# Nanobody mutations against Leptospira PilT

The target is the twitching motility protein PilT from Leptospira: MKVLVDTSVWIDHLRTPDLELIELLKQGLVLQHPFVIGELSLGRIQNKSDFLNNLRQLPESKIATHKEVFQFAEIRSLASSGIGWIDAHLLASCVISRSSLFTKDKSLRRTAESLSLHVQTKS

The starting nanobody, numbered sequentially along its chain, is: EVQLVESGGGLVQPGGSLTLSCAASGFTFSDSGMAWYRQAPGKKRELVAYINSGNNTGYMKSVKGRFTISRDNAKNSVYLQMNSLRAEDTAVYYCAAFSFLARLEYWGQGTLVTVSS

Modelled complex:
């Protein structure tokens, strides 16, 4: 199953390489998302231009429209889950791409698990 | 031509130590991520340790605290210091080089480590 990786995982990986993410990358299972790339572009990252260019070469997740995300958030009652708008976009992208979400953010992880979208990893 | 040549494997008793080396050539070593994989008989090859071009490291759970990956960019070499060896560490160990984002590009031929009484 394809895996969408959020900003928190990419940032952690650069400081402390995540072997699970390395294996997902090796298997060609990692999707990129333009909003994650956008968030990373605003951060302080060594060799940022090369890093972002490499992320853009990964397969792109399907991107939900704003209307689709509004409907998704309403139907799934996401307002009470403590996640942001970008997080809701990522979850919606996982639904339409039939992918899992890999995140280290606690609220987003809990929400992804409740939707059966969080990646199940056994290292 | 890219070459990764492992060395330092051998027979060692449980609790012992061993240092693996991997000499690399044919690519820009300082820009690459480097890893050690291992494959025990009848098992899938598994990622043991990884070091990025900035010397940040990651380890599989069962070896963390016992194994240390390091690199020497002046010698185009990566090392695996293995301490407190156990029978389950017996495997062929492979050096690997990655393009950026850890896509695996190249493999060494492997070096055998046997941990036995």
């Amino acid at each position: 199953m394809k895996v969408l990786v959020d900003t928190s995982v990419w940032i952690d990986h650069l400081r402390t390489p995540d072997l699970e993410l390395i294996e997902l990358l090796k298997q060609g299972l990692v999707l990129q998302h333009p909003f994650v790339i956008g968030e990373l572009s605003l951060g302080r990252i060594q060799n940022k231009s090369d890093f972002l260019n490499n992320l853009r070469q990964l397969p792109e997740s399907k991107i939900a429209t704003h209307k689709e995300v509004f409907q998704f958030a309403e139907i799934r009652s996401l307002a009470s889950s403590g996640i942001g708008w970008i997080d809701a976009h990522l979850l919606a992208s996982c639904v339409i791409s039939r992918s899992s979400l890999f995140t280290k953010d606690k609220s987003l992880r809990r929400t992804a698990e409740s939707l059966s979208l969080h990646v199940q990893t056994k290292s | 031509e890219v070459q990764l040549v492992e060395s330092g494997g051998g027979l060692v008793q449980p609790g012992g130590s061993l240092t693996l080396s991997c000499a690399a050539s044919g690519f820009t070593f300082s820009d690459s991520g480097m890893a050690w994989y291992r494959q025990a008989p009848g098992k899938k090859r598994e990622l043991v340790a990884y070091i990025n071009s900035g010397n940040n490291t990651g380890y599989m759970k069962s070896v963390k605290g016992r194994f240390t990956i390091s690199r020497d960019n002046a010698k185009n070499s990566v090392y695996l210091q293995m301490n407190s060896l156990r029978a389950e560490d017996t495997a062929v160990y492979y050096c690997a080089a990655f393009s950026f984002l850890a896509r695996l590009e190249y493999w060494g031929q492997g070096t055998l480590v046997t941990v036995s009484s």

All structures and binding outcomes here are computational predictions, and none comes from an experiment.

## Round 1: Gly58 to Val and Tyr59 to Val

In the binder's CDR2, Gly58 grazes the target's Pro17 and Leu19, and Tyr59 just reaches that same leucine. What happens when both become valine?

Predicted affinity falls sharply, so the starting sequence remains the working design. The variant cannot be placed reliably on PilT, which leaves its contacts unknown. Valine may crowd the space at position 58, but the two mutations cannot be judged separately here.

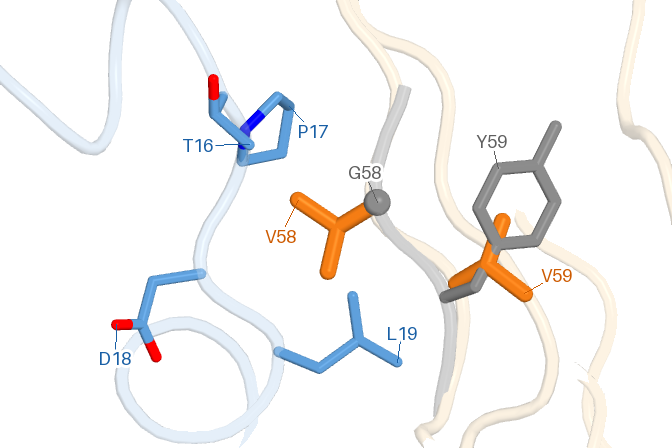
Gly58 to Val and Tyr59 to Val, laid onto the earlier design's pose, with old side chains in gray, new ones in orange and target residues Thr16, Pro17, Asp18 and Leu19 in blue. These views use one predicted model apiece and draw its polar contacts as dashes; the text follows the consensus of the predictions, so the two can differ.

## Round 2: Asn56 to Tyr and Thr57 to Gly

The binder's Asn56 hydrogen bonds to the backbone of target Arg15 and rests against Arg15 and Pro17. Its neighbor Thr57 skims target Thr16 and Pro17. How do tyrosine and glycine fare in their places?

The calculation strongly disfavors the pair and finds no dependable binding pose. Tyrosine may be too long to reproduce the backbone bond, and glycine may loosen the loop. Either could be responsible.

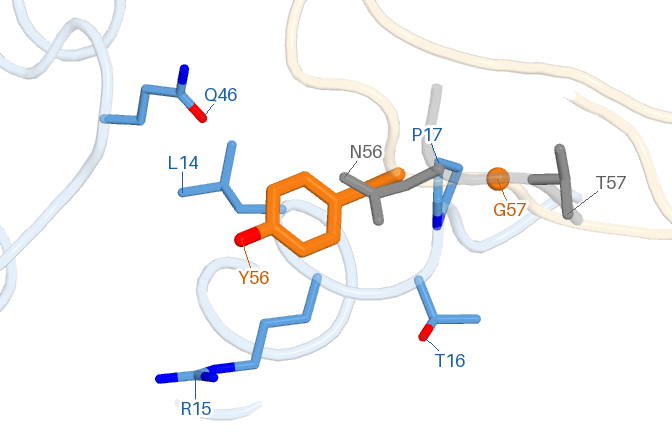
Asn56 to Tyr and Thr57 to Gly beside target Leu14, Arg15, Thr16 and Pro17.

## Round 3: Gly58 to Met

The binder's Gly58 makes only glancing contact with target Pro17 and Leu19. What does a flexible, hydrophobic methionine do there?

The variant is predicted to bind far more weakly, with no trustworthy model of the complex. This time position 58 changes alone, which suggests that the backbone lies too close to the target to admit a sizable side chain.

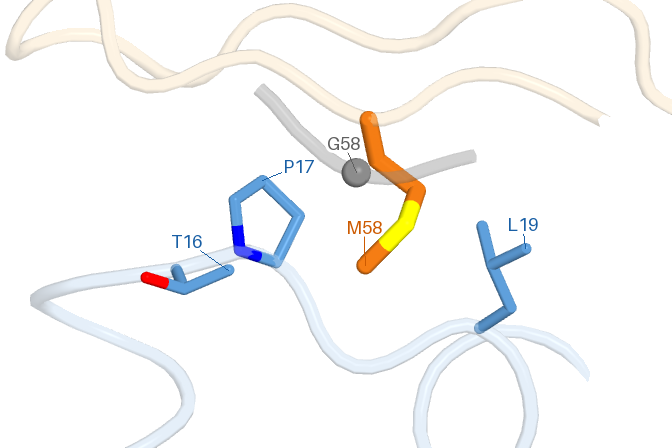
Gly58 to Met with target Thr16, Pro17 and Leu19.

## Round 4: Ala102 to Phe and Arg103 to Phe

In the binder's CDR3, Ala102 sits against target Ile22, while Arg103 brushes target Leu25 and Gln57. What follows if both become phenylalanine?

The modelled interface deteriorates badly, and the binder's placement becomes uncertain. A ring may not fit where alanine's methyl group meets the target helix, or arginine's polar end may be missed.

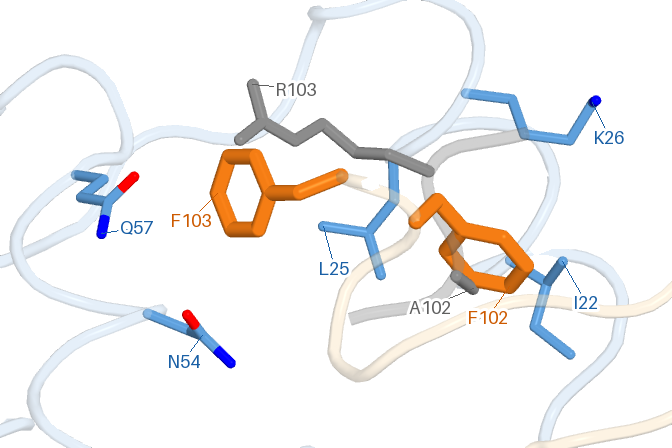
Ala102 to Phe and Arg103 to Phe near target Ile22, Leu25, Lys26 and Gln57.

## Round 5: Leu101 to Met

Leu101 of the binder's CDR3 nestles into a largely hydrophobic patch formed by target Trp10, Phe51, Asn54, Leu55 and Leu58. How does methionine compare?

Predicted affinity is about the same, and the working design keeps leucine. Methionine retains target Asn54, Leu55 and Leu58 but loses the aromatic residues, while the binder's Asn56 shifts its backbone bond from target Arg15 to Leu14. The patch seems to accept another nonpolar side chain of similar size.

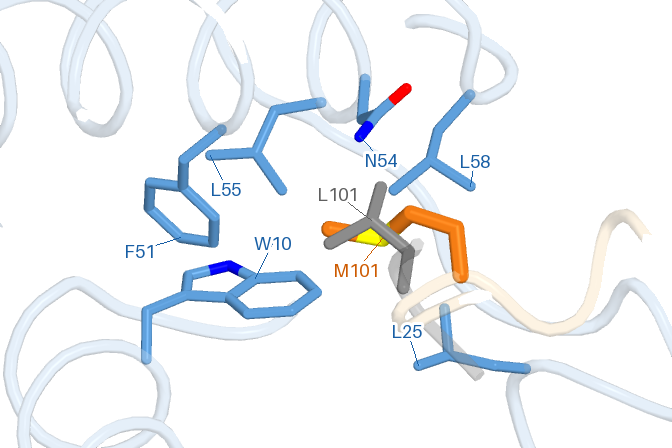
Leu101 to Met among target Trp10, Phe51, Asn54, Leu55 and Leu58.

## Round 6: Leu104 to Ile

The binder's Leu104, also in CDR3, leans on target Lys26. What is the effect of swapping it for its isomer, isoleucine?

The mutation is expected to hurt severely, and no credible pose emerges. Isoleucine branches closer to the backbone and might alter the loop's shape, but the Lys26 contact alone does not explain so large a loss.

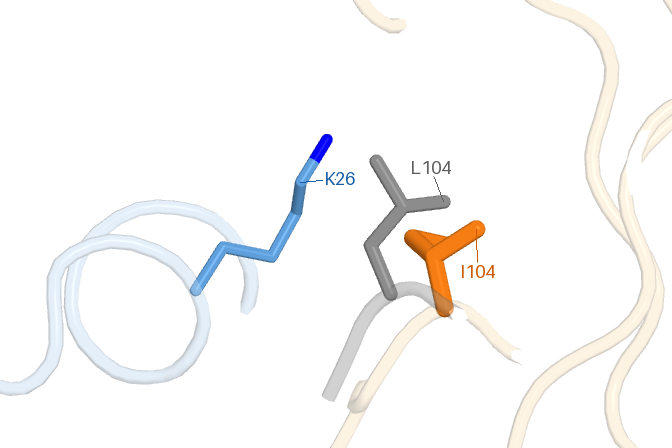
Leu104 to Ile next to target Lys26.

## Round 7: Tyr50 to Trp and Tyr59 to Trp

Tyr50 of the binder's CDR2 lies against target Pro17 and Ile22, and Tyr59 lightly meets target Leu19. What comes of putting tryptophan at both positions?

Binding is predicted to be much weaker, and the complex is too uncertain to assign contacts. The larger ring may overfill the space at position 50, although the mutation at 59 could also contribute.

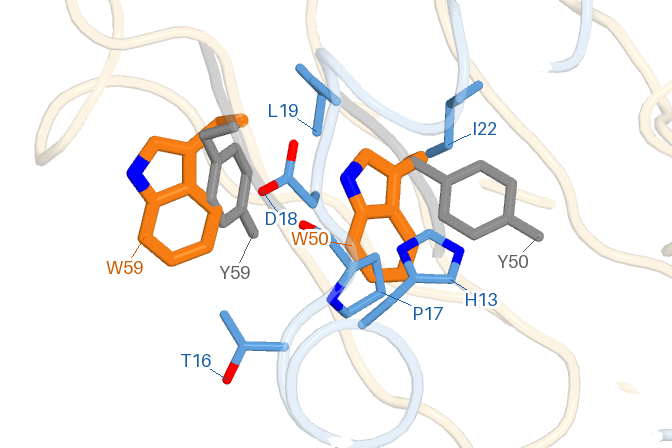
Tyr50 to Trp and Tyr59 to Trp, laid onto the earlier design's pose, with target Pro17, Leu19 and Ile22.

## Round 8: Asn55 to Gly

The binder's Asn55 sits in CDR2 without any lasting contact with PilT. What happens when glycine replaces it?

Predicted affinity rises, and this variant becomes the working design. Gly55 makes no steady contact either, but the binder's CDR3 settles differently. Phe100 gains target Trp10, Ala102 gains target Lys26, and Arg103 hydrogen bonds to the backbone of target Gln57. Meanwhile, Leu101 leaves target Phe51 and Leu104 leaves target Lys26. Glycine allows backbone angles that are difficult for most residues, so it may relax the CDR2 turn and help the whole binder seat itself.

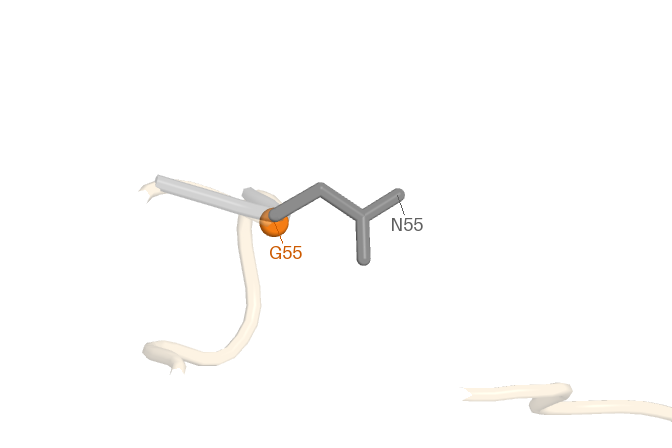
Asn55 to Gly, with no target residue close enough to draw.

## Round 9: Arg103 to Phe

The binder's Arg103 now lies along target Gln57 and bonds to its backbone. How does phenylalanine fare here without an accompanying mutation at 102?

It is heavily disfavored by the calculation, which yields no reliable complex. Phenylalanine's side chain cannot donate a hydrogen bond, so losing the polar link is a plausible cause.

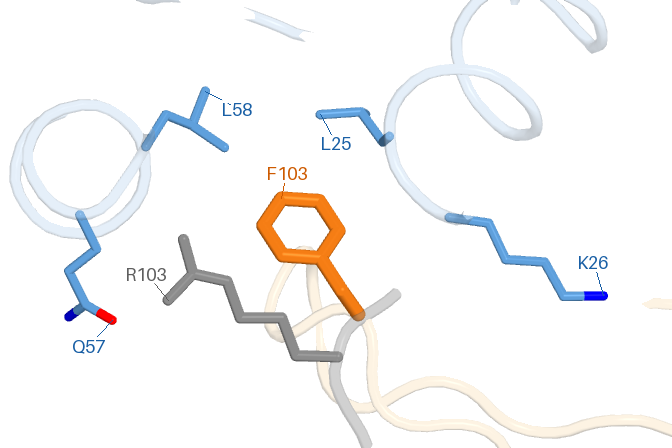
Arg103 to Phe, laid onto the earlier design's pose, near target Leu25, Lys26, Gln57 and Leu58.

## Round 10: Gly58 to Arg

The binder's Gly58 still only skims target Pro17 and Leu19. What if it becomes a long, charged arginine?

Predicted affinity drops steeply, and the binder finds no convincing position. Hydrophobic and charged replacements now give the same result, which points to a lack of room or a need for glycine's backbone freedom.

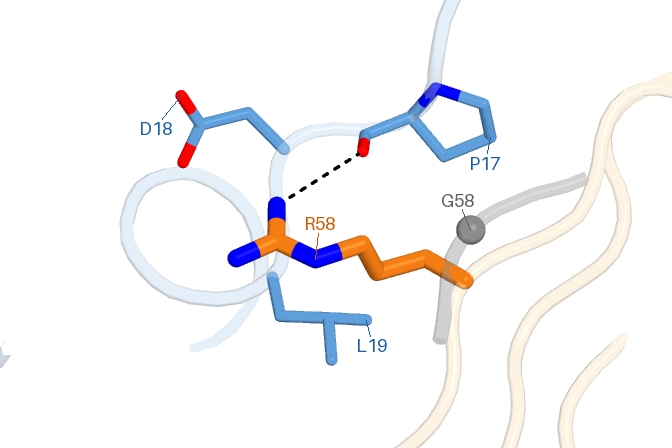
Gly58 to Arg beside target Pro17, Asp18 and Leu19.

## Round 11: Tyr50 to Ile

The binder's Tyr50 presses against target Pro17 and Ile22. How does the smaller, aliphatic isoleucine serve there?

The variant is predicted to bind much more weakly, and its pose is unresolved. Aromatic rings often stack well on proline, and a short, branched side chain probably cannot cover the same surface.

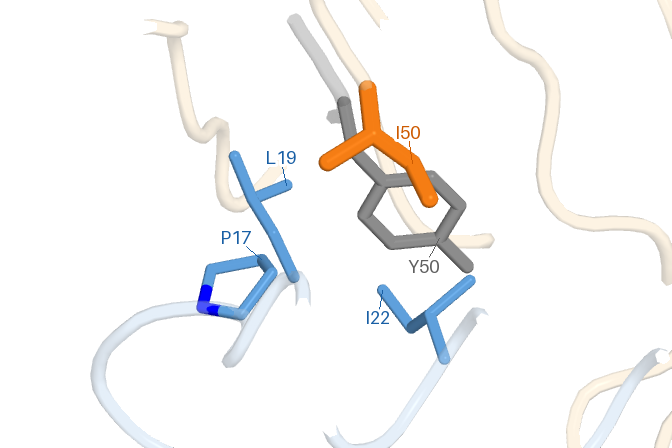
Tyr50 to Ile with target Pro17, Leu19 and Ile22.

## Round 12: Arg103 to His

The binder's Arg103 meets target Gln57 through both packing and a backbone hydrogen bond. What does histidine, a polar ring, do in its place?

The modelled interface deteriorates greatly, leaving no dependable contacts to inspect. Histidine can donate a hydrogen bond but is shorter and mostly neutral, so arginine's reach or charge may be what matters.

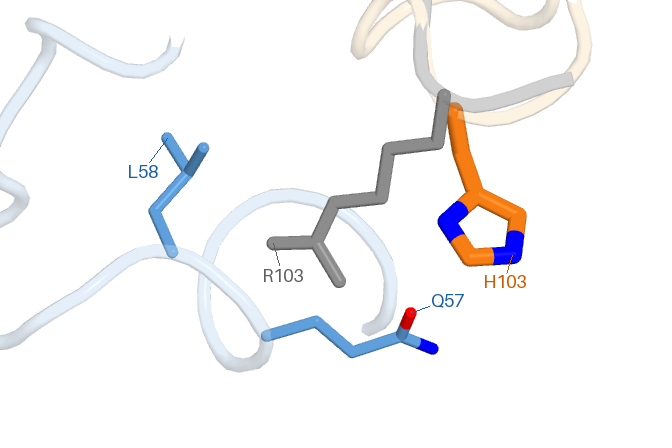
Arg103 to His near target Gln57 and Leu58.

## Round 13: Phe98 to Leu

Phe98 in the binder's CDR3 rests on target Ile22. What is the result of trimming it to leucine?

The variant is predicted to bind more tightly, and Leu98 joins Gly55 in the working design. Leucine only grazes Ile22, but the binder's framework Tyr37 gains a hydrogen bond to target Lys26, and its Asn52 gains contact with target Pro17. The smaller side chain may let the surrounding surfaces fit together more closely.

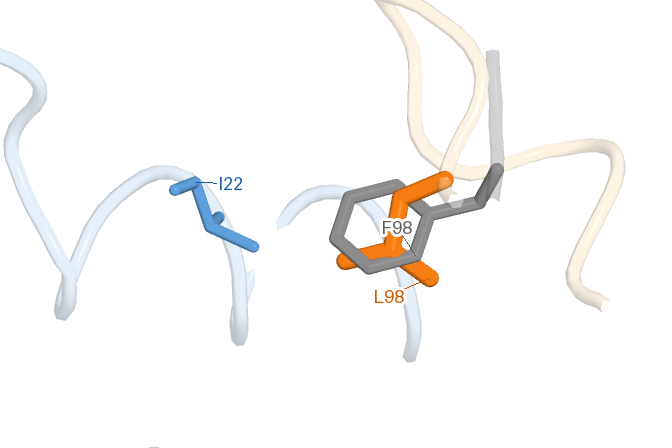
Phe98 to Leu beside target Ile22.

## Round 14: Tyr50 to Phe and Arg103 to Leu

In the working design, Tyr50 contacts target Pro17 and Ile22, and Arg103 lies against target Gln57. What happens with phenylalanine at 50 and leucine at 103?

Together they are expected to hurt greatly, and no pose can be trusted. Earlier losses at position 103 make leucine the likelier cause, but the removal of tyrosine's hydroxyl is not tested alone.

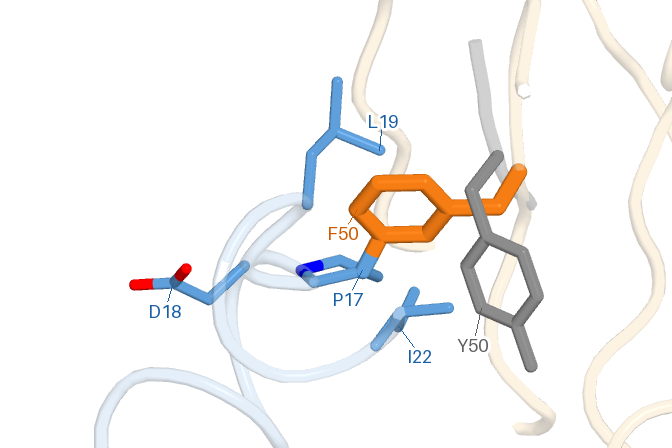
Tyr50 to Phe with target Pro17, Asp18, Leu19 and Ile22.

## Round 15: Asp31 to Ser

Asp31 in the binder's CDR1 has no consistent partner on PilT. What does exchanging it for uncharged serine do?

Predicted affinity is essentially unchanged, so the working design stays as it is. Ser31 also lacks a steady partner. The binder's framework Leu47 picks up target Glu23, while its Tyr37 loses the bond to target Lys26. The charge at 31 appears to matter little.

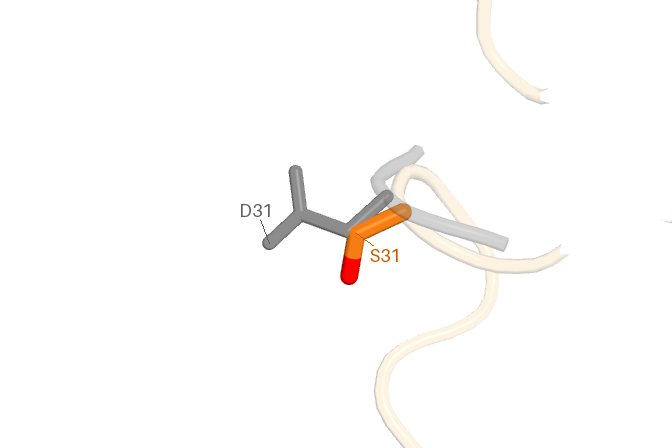
Asp31 to Ser, with no target residue near enough to show.

## Round 16: Asp31 to Ser and Ser32 to Phe

Neither Asp31 nor Ser32 of the binder steadily touches the target. What if serine at 31 comes with phenylalanine at 32?

The calculation favors the pair, and both mutations enter the working design. Neither new residue makes a lasting target contact, so the contacts do not explain the gain. Because Ser31 alone makes little difference, Phe32 is the likely source, by itself or together with Ser31. It may steady the binder's own loops.

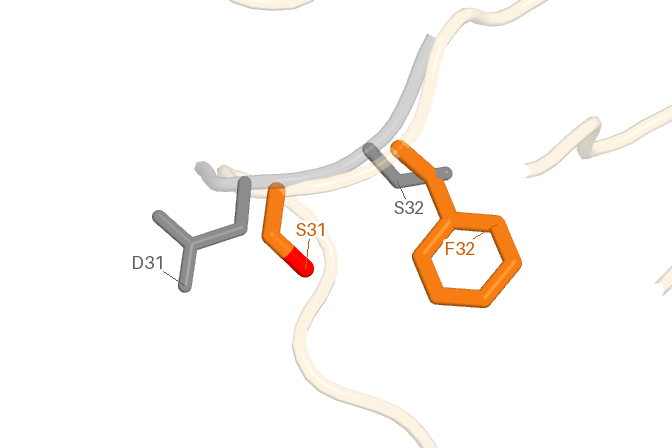
Asp31 to Ser and Ser32 to Phe, with no target residue within drawing range.

## Round 17: Thr57 to Leu and Tyr59 to Ile

The binder's Thr57 brushes target Thr16 and Pro17, and its Tyr59 just reaches target Leu19. How do leucine and isoleucine, respectively, compare?

The variant is predicted to bind about as tightly and is not carried forward. Both new residues keep the same faint contacts, while the binder's Leu98 gains target Lys26 and its Phe100 loses target Trp10. These positions seem more tolerant than the glycine between them, perhaps because their side chains have more room.

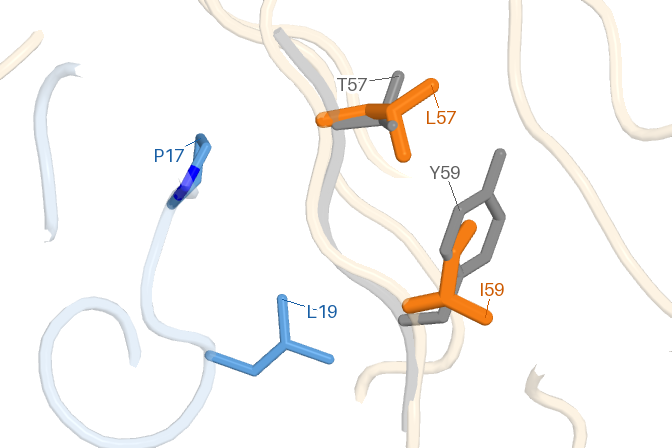
Thr57 to Leu and Tyr59 to Ile near target Pro17 and Leu19.

## The resulting design

The best design overall carries Asp31 to Ser, Ser32 to Phe, Asn55 to Gly and Phe98 to Leu. It is predicted to bind far more tightly than the start, and its interface is modelled with confidence.

Its sequence is: EVQLVESGGGLVQPGGSLTLSCAASGFTFSSFGMAWYRQAPGKKRELVAYINSGGNTGYMKSVKGRFTISRDNAKNSVYLQMNSLRAEDTAVYYCAALSFLARLEYWGQGTLVTVSS

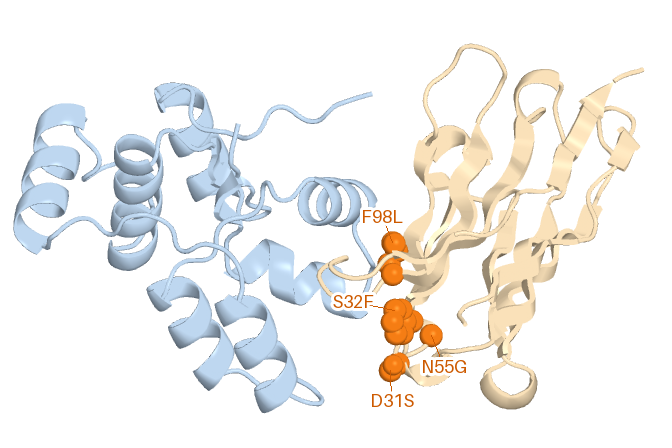
The whole final complex, with PilT in pale blue, the binder in pale orange and the side chains that differ from the start as orange spheres.

## What PilT wants from a binder

The predictions favor a close fit between CDR2 and the target stretch from Leu14 to Ile22. The binder's Tyr50 supplies an aromatic ring against target Pro17 and Ile22, its Asn52 and Asn56 offer short polar side chains to the backbone of target Leu14, and position 58 stays glycine. In the framework, hydrophobic Leu47 covers target Leu19 and Ile22, and Tyr37 hydrogen bonds to target Glu23 and Lys26.

In CDR3, the favored design sets nonpolar side chains against the target's helices and nearby Leu58. Phe100 meets target Trp10, Leu14, Phe51 and Asn54, while leucine at 101 meets target Asn54 and Leu58, with methionine a comparable option in the starting design. The binder's small Ala102 fits against target Leu25 and Lys26, its Glu105 also touches that lysine, and its long Arg103 hydrogen bonds to target Gln57.

The calculations argue against bulk at binder position 58, isoleucine at 50 or 104, and replacing Arg103. They favor keeping the main contacts and adjusting the residues around them, with glycine at 55, leucine at 98, and serine and phenylalanine together at 31 and 32.